Tuning a minibinder against a DUF1059 protein

The surface this binder covers is a stretch of helices and adjoining loops, where nonpolar side chains sit among charged ones and exposed backbone. It belongs to a DUF1059 domain-containing protein from the Parcubacteria group. The binder has 86 residues and meets it with its second and third helices. All structures and binding effects here are computed, not measured.

Target sequence: MSENKELKEAFKLTCHDVGVDCDVEFIGKDFEEIMKKASVHAAAEHNLPIIPPNIMKKCALALRGIYLDENGNEVKK

Starting binder: MNDDDVLLRKIEIFKDILEEKVDRKTGKNEKIKKKIKDYIDQWIEVLEDIAEELKKRGEDPEKLVLSLLEIVIEEVDKYYDKLSKQ

Predicted starting complex, target first:
């Protein structure tokens, strides 16, 4: 029996995934939720209140599925 | 049967609708109009690039690309607001 019996699917994006030297990570149920979080962060920490289309492309193509446990922690498969 | 051609057609229709909205909003301000249309062109290219790359990976691009259309609307509105305050 696996310890991941009630794992929840989610998605993950990081600043490093798009070439930004920043350790911040974004987790959400889908791309839209992640981009809401990432937009706030980019405006506040990277002075990007308006997302360049080429950056959005990198975000969309770097998005990856992950699994979360009941506490919301990423579980490595 | 080519689902990518259908999606690309949806993206083209989206571009046309968005540009019509921009034409109405900008009226006589041709400088702002051109800047926003150039921004829209960049977004359309990105949407098409994402669709093609996901297809190469064996993934269905439709859900992700369609969710991006809503984001593009918001980003274009923010860009218009920024330019209108100059």
């Amino acid at each position: 029996m696996s310890e991941n019996k009630e794992l929840k699917e989610a998605f993950k994006l990081t600043c490093h995934d798009v070439g930004v030297d920043c350790d911040v990570e974004f987790i959400g149920k889908d791309f839209e939720e992640i981009m809401k979080k990432a937009s706030v962060h980019a405006a506040a920490e990277h002075n990007l209140p308006i997302i360049p289309p080429n950056i959005m492309k990198k975000c969309a193509l770097a998005l990856r599925g992950i699994y979360l446990d009941e506490n919301g922690n990423e579980v490595k498969k | 049967m080519n689902d990518d051609d259908v999606l690309l057609r949806k993206i083209e229709i989206f571009k046309d609708i968005l540009e019509e909205k921009v034409d109405r909003k900008t009226g006589k301000n041709e400088k702002i109009k051109k800047k926003i249309k150039d921004y829209i062109d960049q977004w359309i290219e990105v949407l098409e690039d994402i669709a093609e790359e996901l297809k190469k990976r064996g993934e269905d691009p439709e859900k992700l690309v369609l969710s991006l259309l809503e984001i593009v609307i918001e980003e274009v509105d923010k860009y218009y607001d920024k330019l209108s305050k100059q």

Each variant is compared with its parent, the best design so far. Residues belong to the binder unless marked as the target's.

1. Q: What do W43Y, L68M and E70K do together? A: They are predicted to strengthen binding. On helix 2, Y43 keeps tryptophan's packing against target P53 and M56 and adds a hydrogen bond to the backbone of target I51. On helix 3, M68 extends leucine's contacts to target A60, and K70 forms a salt bridge with target E32, which glutamate only grazed. Any of these could contribute, and all three carry forward.

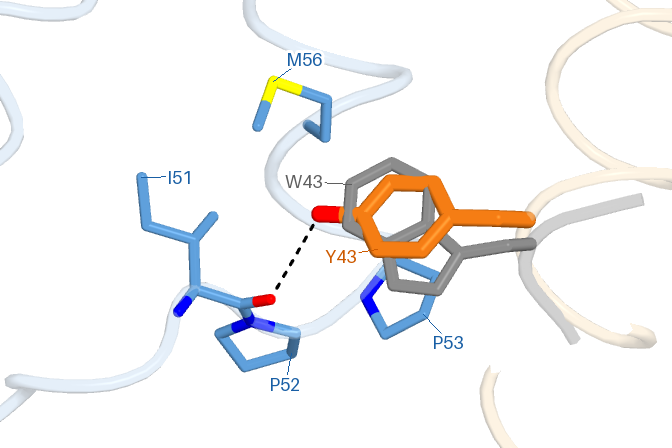
W43Y beside target I51, P52, P53 and M56, with the old side chain gray, the new one orange and target residues blue. Only one of the repeated predictions is pictured each time, with dashes for its possible hydrogen bonds; the discussion ignores those that don't recur across predictions.

2. Q: How does M68H fare? A: Predicted affinity decreases sharply. Histidine still meets target F31 and M56 but loses target A60. Its polar ring is probably a poor match for this greasy patch.

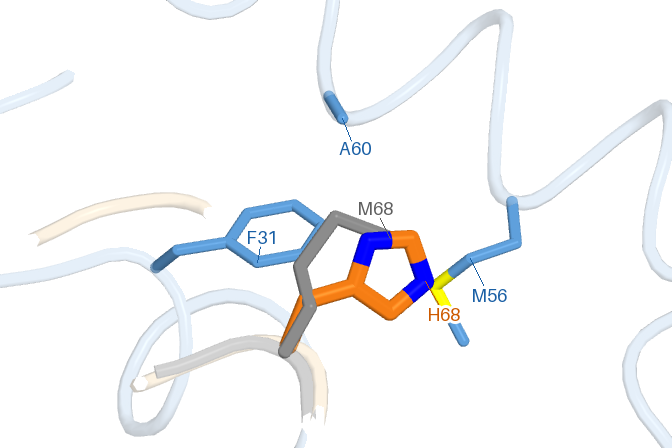
M68H with target F31, M56 and A60.

3. Q: What about E75Q, on helix 3? A: It is predicted to be tolerated, with no real gain. Glutamine, like glutamate, packs against target I51 and hydrogen-bonds to its backbone, so the charge seems dispensable. K78 loses its bond to the backbone of target P49. The parent stays.

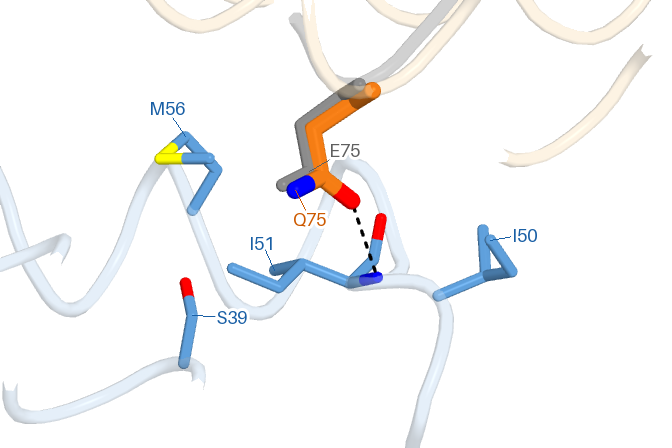
E75Q with target S39, I50, I51 and M56.

4. Q: What follows from Y39F, R57E and I71K? A: Predicted binding is essentially unchanged, and none is kept. F39 lacks the hydroxyl that bonded to the backbone of target I51, and E57 gives up arginine's bond to the backbone of target L61. K71 trades packing on target F31 and E32 for a hydrogen bond to target S39. These changes may offset one another, or each may matter little.

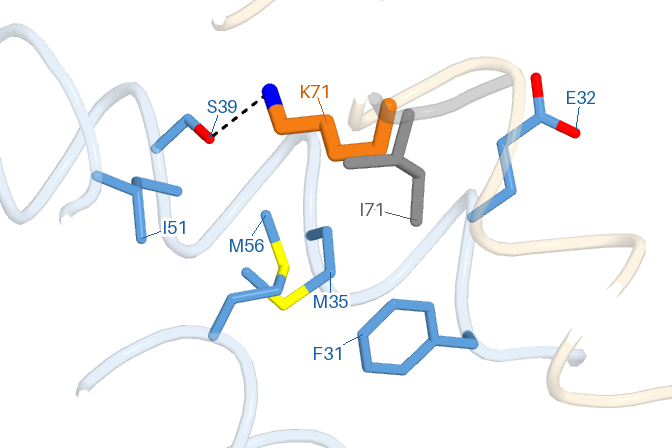
I71K with target F31, E32, M35, S39, I51 and M56.

5. Q: And I71A alone? A: This substitution is predicted to be advantageous and enters the parent. Alanine keeps only target F31 and M35 of isoleucine's partners, and Y39 and R57 lose their bonds to the target's backbone. However, S67 now bonds to the backbone of target F31, V72 reaches target M56, and Y43 meets target P52. The smaller side chain may let helix 3 settle more snugly.

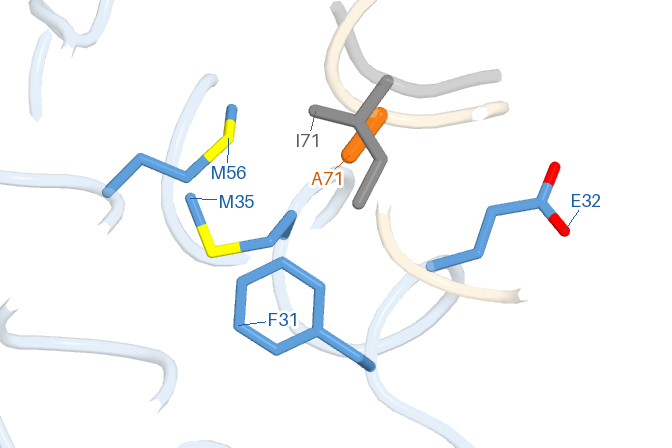
I71A with target F31, E32, M35 and M56.

6. Q: How do Y39L, A71V and E75D compare? A: The set is computed to be unfavorable. The shorter D75 loses glutamate's hydrogen bonds to target S39 and the I51 backbone, while L39 loses target I50. V71 adds contact with target M56, but S67's bond to target F31 disappears. Lost reach at 75 and extra bulk at 71 are both plausible causes.

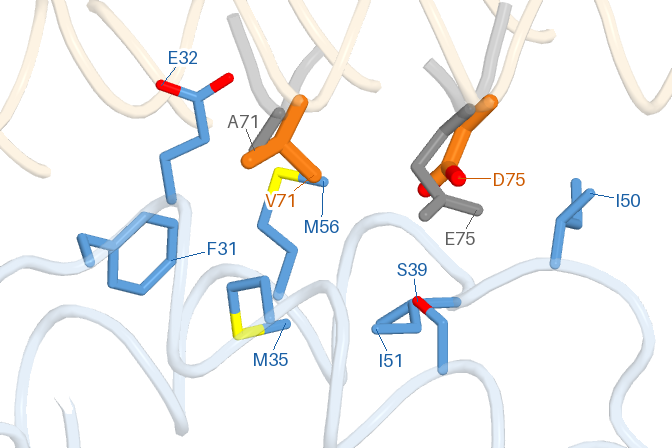
E75D and A71V with target F31, M35, S39, I50, I51 and M56.

7. Q: What happens with E53R, L64V and K78I? A: Predicted binding is weaker. R53, on helix 2, brings a positive charge close to target K57. On helix 3, V64 falls short of target F31, which leucine touched, and I78 cannot make lysine's hydrogen bond to the backbone of target P49. The cost cannot be assigned to one substitution.

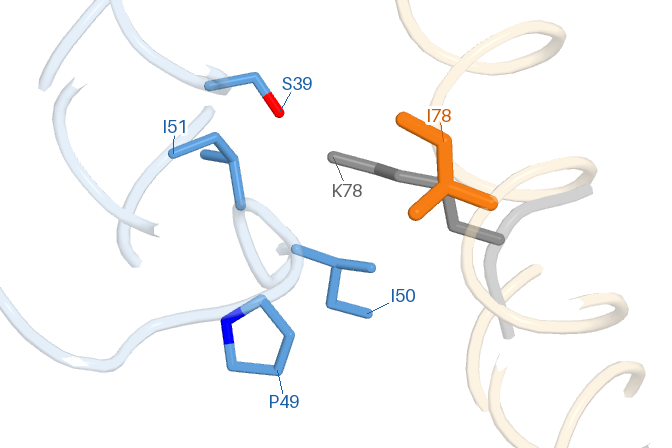
K78I with target S39, P49, I50 and I51.

8. Q: Where do Q42E, E75R and K78R lead? A: They are predicted to be highly damaging. E42 packs on target P53 as glutamine did. R75 keeps the bond to target S39 but leaves target I51 for M56, and R78 loses steady contact altogether. Losing both holds on the target's P49–I51 loop is a likely explanation.

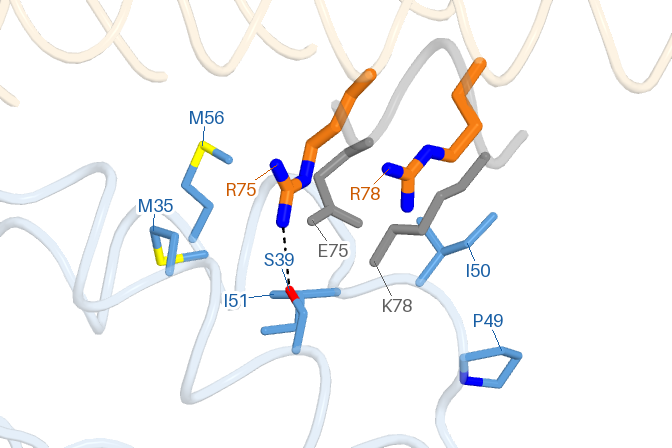
E75R and K78R with target M35, S39, P49, I50, I51 and M56.

9. Q: What is the effect of V46A, I50H and K70E? A: Predicted affinity decreases greatly, and the variant cannot be placed reliably on the target. In the parent, V46 lies against target P53 and K57, binder I50 against target A60 and L61, and K70 against target E32. Less nonpolar packing from helix 2 and an acid near target E32 could both hurt, though there are no dependable new contacts to check.

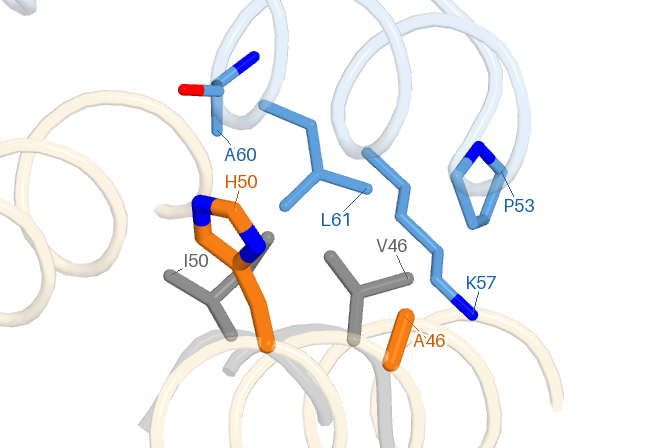
I50H and V46A, laid onto the parent's pose, with target P53, K57, A60 and L61.

10. Q: How does E75Q behave now that A71 is present? A: It is again computed to be neutral and is not adopted. Glutamine preserves the bonds to target S39 and the I51 backbone. E74 gains a salt bridge with target K36, while K78 loses its bond to target P49.

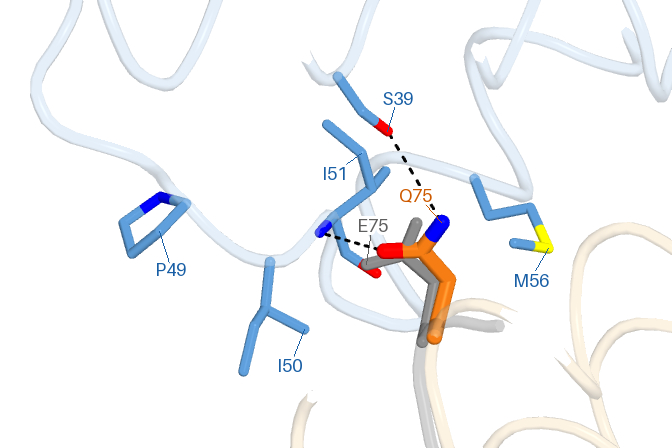
E75Q with target S39, P49, I50, I51 and M56.

11. Q: What comes of R57W, L64F and M68Y? A: The three aromatics are predicted to be tolerated, without displacing the parent. W57 finds target L63, F64 adds target A60, and Y68 keeps methionine's partners. Meanwhile, binder I50 loses target A60 and V72 loses target M56. The patch seems to accommodate large rings, with new packing replacing old.

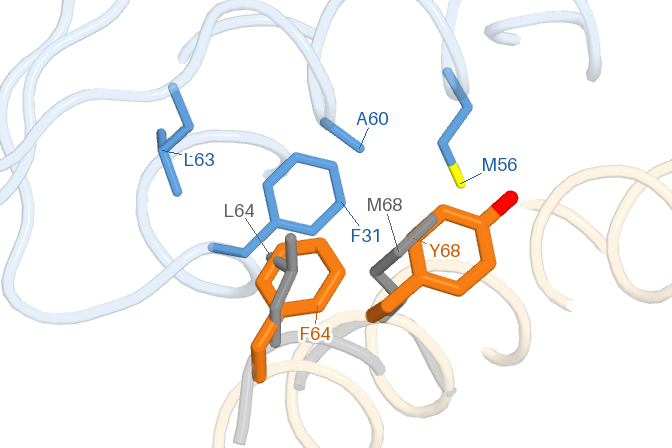
M68Y and L64F with target F31, M56, A60 and L63.

12. Q: What does E75S do? A: It is predicted to weaken binding. Serine only brushes the target and makes neither of glutamate's hydrogen bonds, and S67 also loses its bonds to the target's backbone. Since glutamine is tolerated here, length and hydrogen bonding appear to matter more than charge.

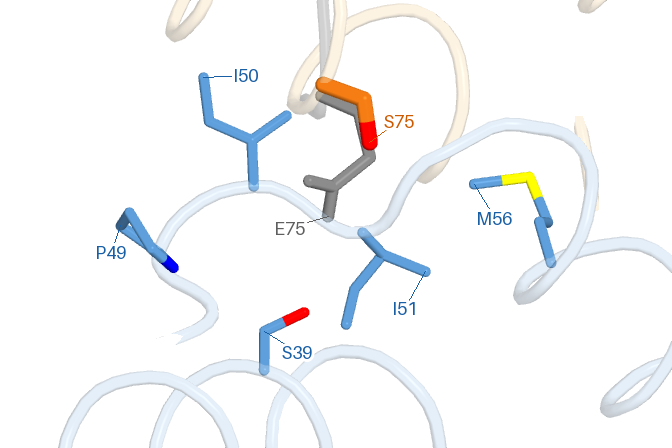
E75S with target S39, P49, I50, I51 and M56.

13. Q: How about V46Y, L64G and Y79V? A: Predicted binding is much weaker. Y46 adds target N54 to valine's contacts, and V79 still touches target I50, but G64 has no side chain to offer target F31. Glycine may also loosen helix 3, and tyrosine may crowd the interface. Their effects are not separated.

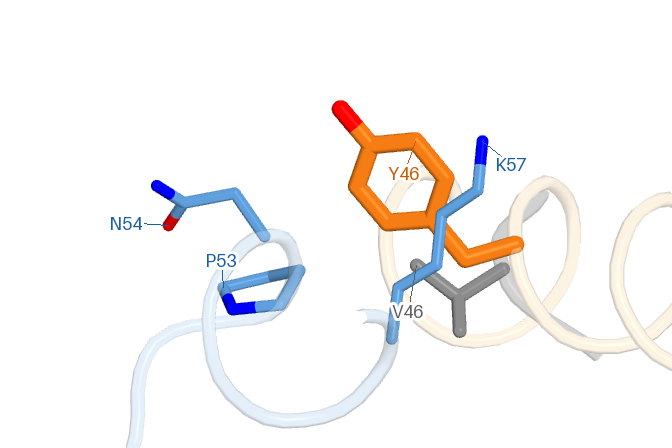
V46Y with target P53, N54 and K57.

14. Q: What results from I44A, E75Q and K82I? A: Predicted affinity increases, and all three join the parent. Q75 keeps glutamate's hydrogen bonds, and I82, near the binder's C-terminus, packs on target P49 where lysine met target I50. Position 44, on helix 2, makes no steady contact before or after. E75Q alone was neutral, so the gain probably involves the other substitutions or the combination.

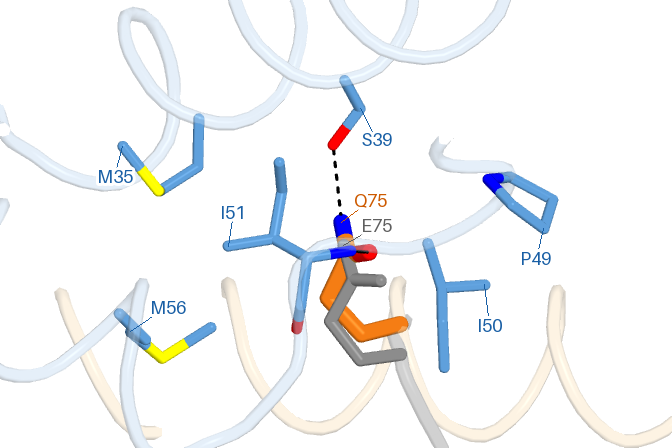
E75Q with target M35, S39, P49, I50, I51 and M56.

15. Q: What does V46A do by itself? A: Predicted affinity holds level, and valine stays. Alanine loses target P53 but keeps target K57, which binder I50 now also touches. Although the parent differs, this suggests that I50H or K70E drove the loss in variant 9.

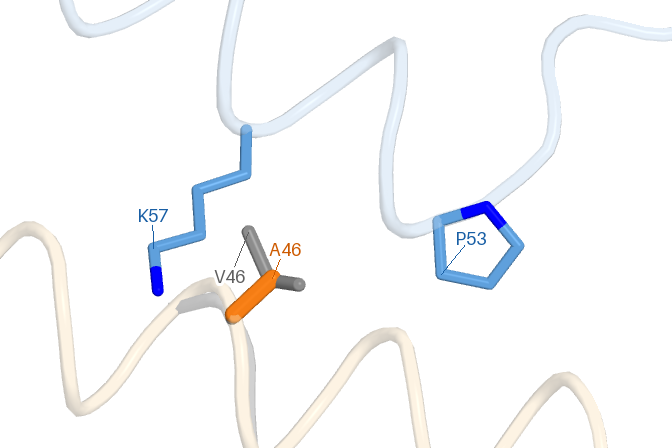
V46A with target P53 and K57.

16. Q: And S67K, on helix 3? A: It is computed to be neutral and is not kept. Lysine exchanges serine's hydrogen bonds to the backbone of target F31 and E32 for a salt bridge with target D30, apparently an even trade.

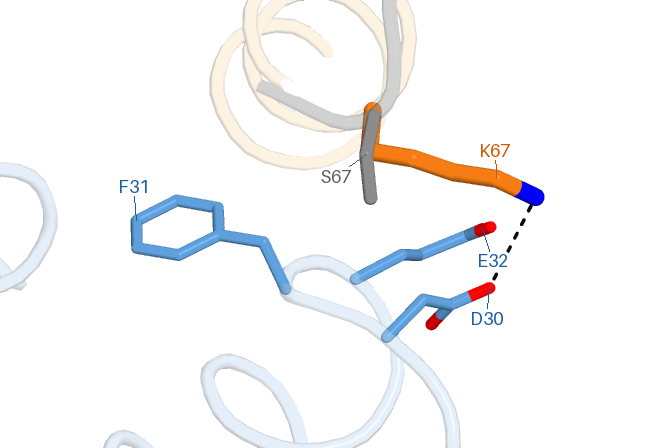
S67K with target D30, F31 and E32.

The best design overall is variant 14, carrying W43Y, I44A, L68M, E70K, I71A, E75Q and K82I. Its modelled interface is confident, and its predicted binding is much stronger than that of the starting design.

Final binder: MNDDDVLLRKIEIFKDILEEKVDRKTGKNEKIKKKIKDYIDQYAEVLEDIAEELKKRGEDPEKLVLSMLKAVIEQVDKYYDILSKQ

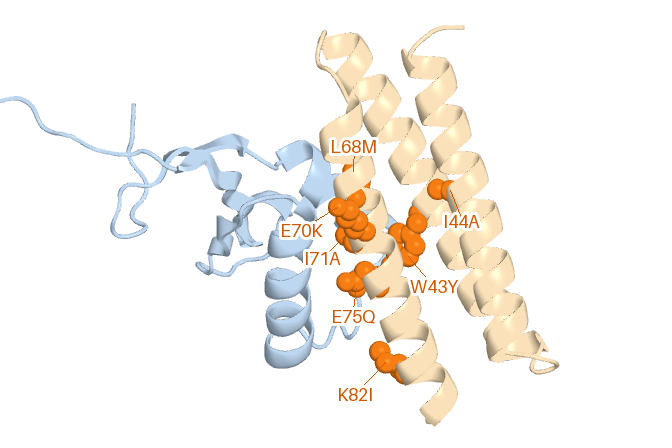
The final complex, with the target pale blue, the binder pale orange and side chains that differ from the start as orange spheres.

So what does this target want? The predictions favor largely nonpolar cover for its F31, M35, M56, A60 and L61, supplied by binder I50, L64, M68, V72 and a small alanine at 71. Along the target's P49–P53 stretch, they favor packing from Y39, Y43 and I82, with hydrogen bonds to the target I51 backbone from Y43 and from glutamine or glutamate at 75, which also reaches target S39. Binder D49 and K70 complement target K57 and E32, while positions 46 and 67 allow some variation.

The predictions most clearly disfavor histidine at 68 and serine at 75. With less certainty, because they appear only in combinations, they also argue against aspartate or arginine at 75, shrinking L64, histidine at 50, and placing like charges beside target K57 or E32.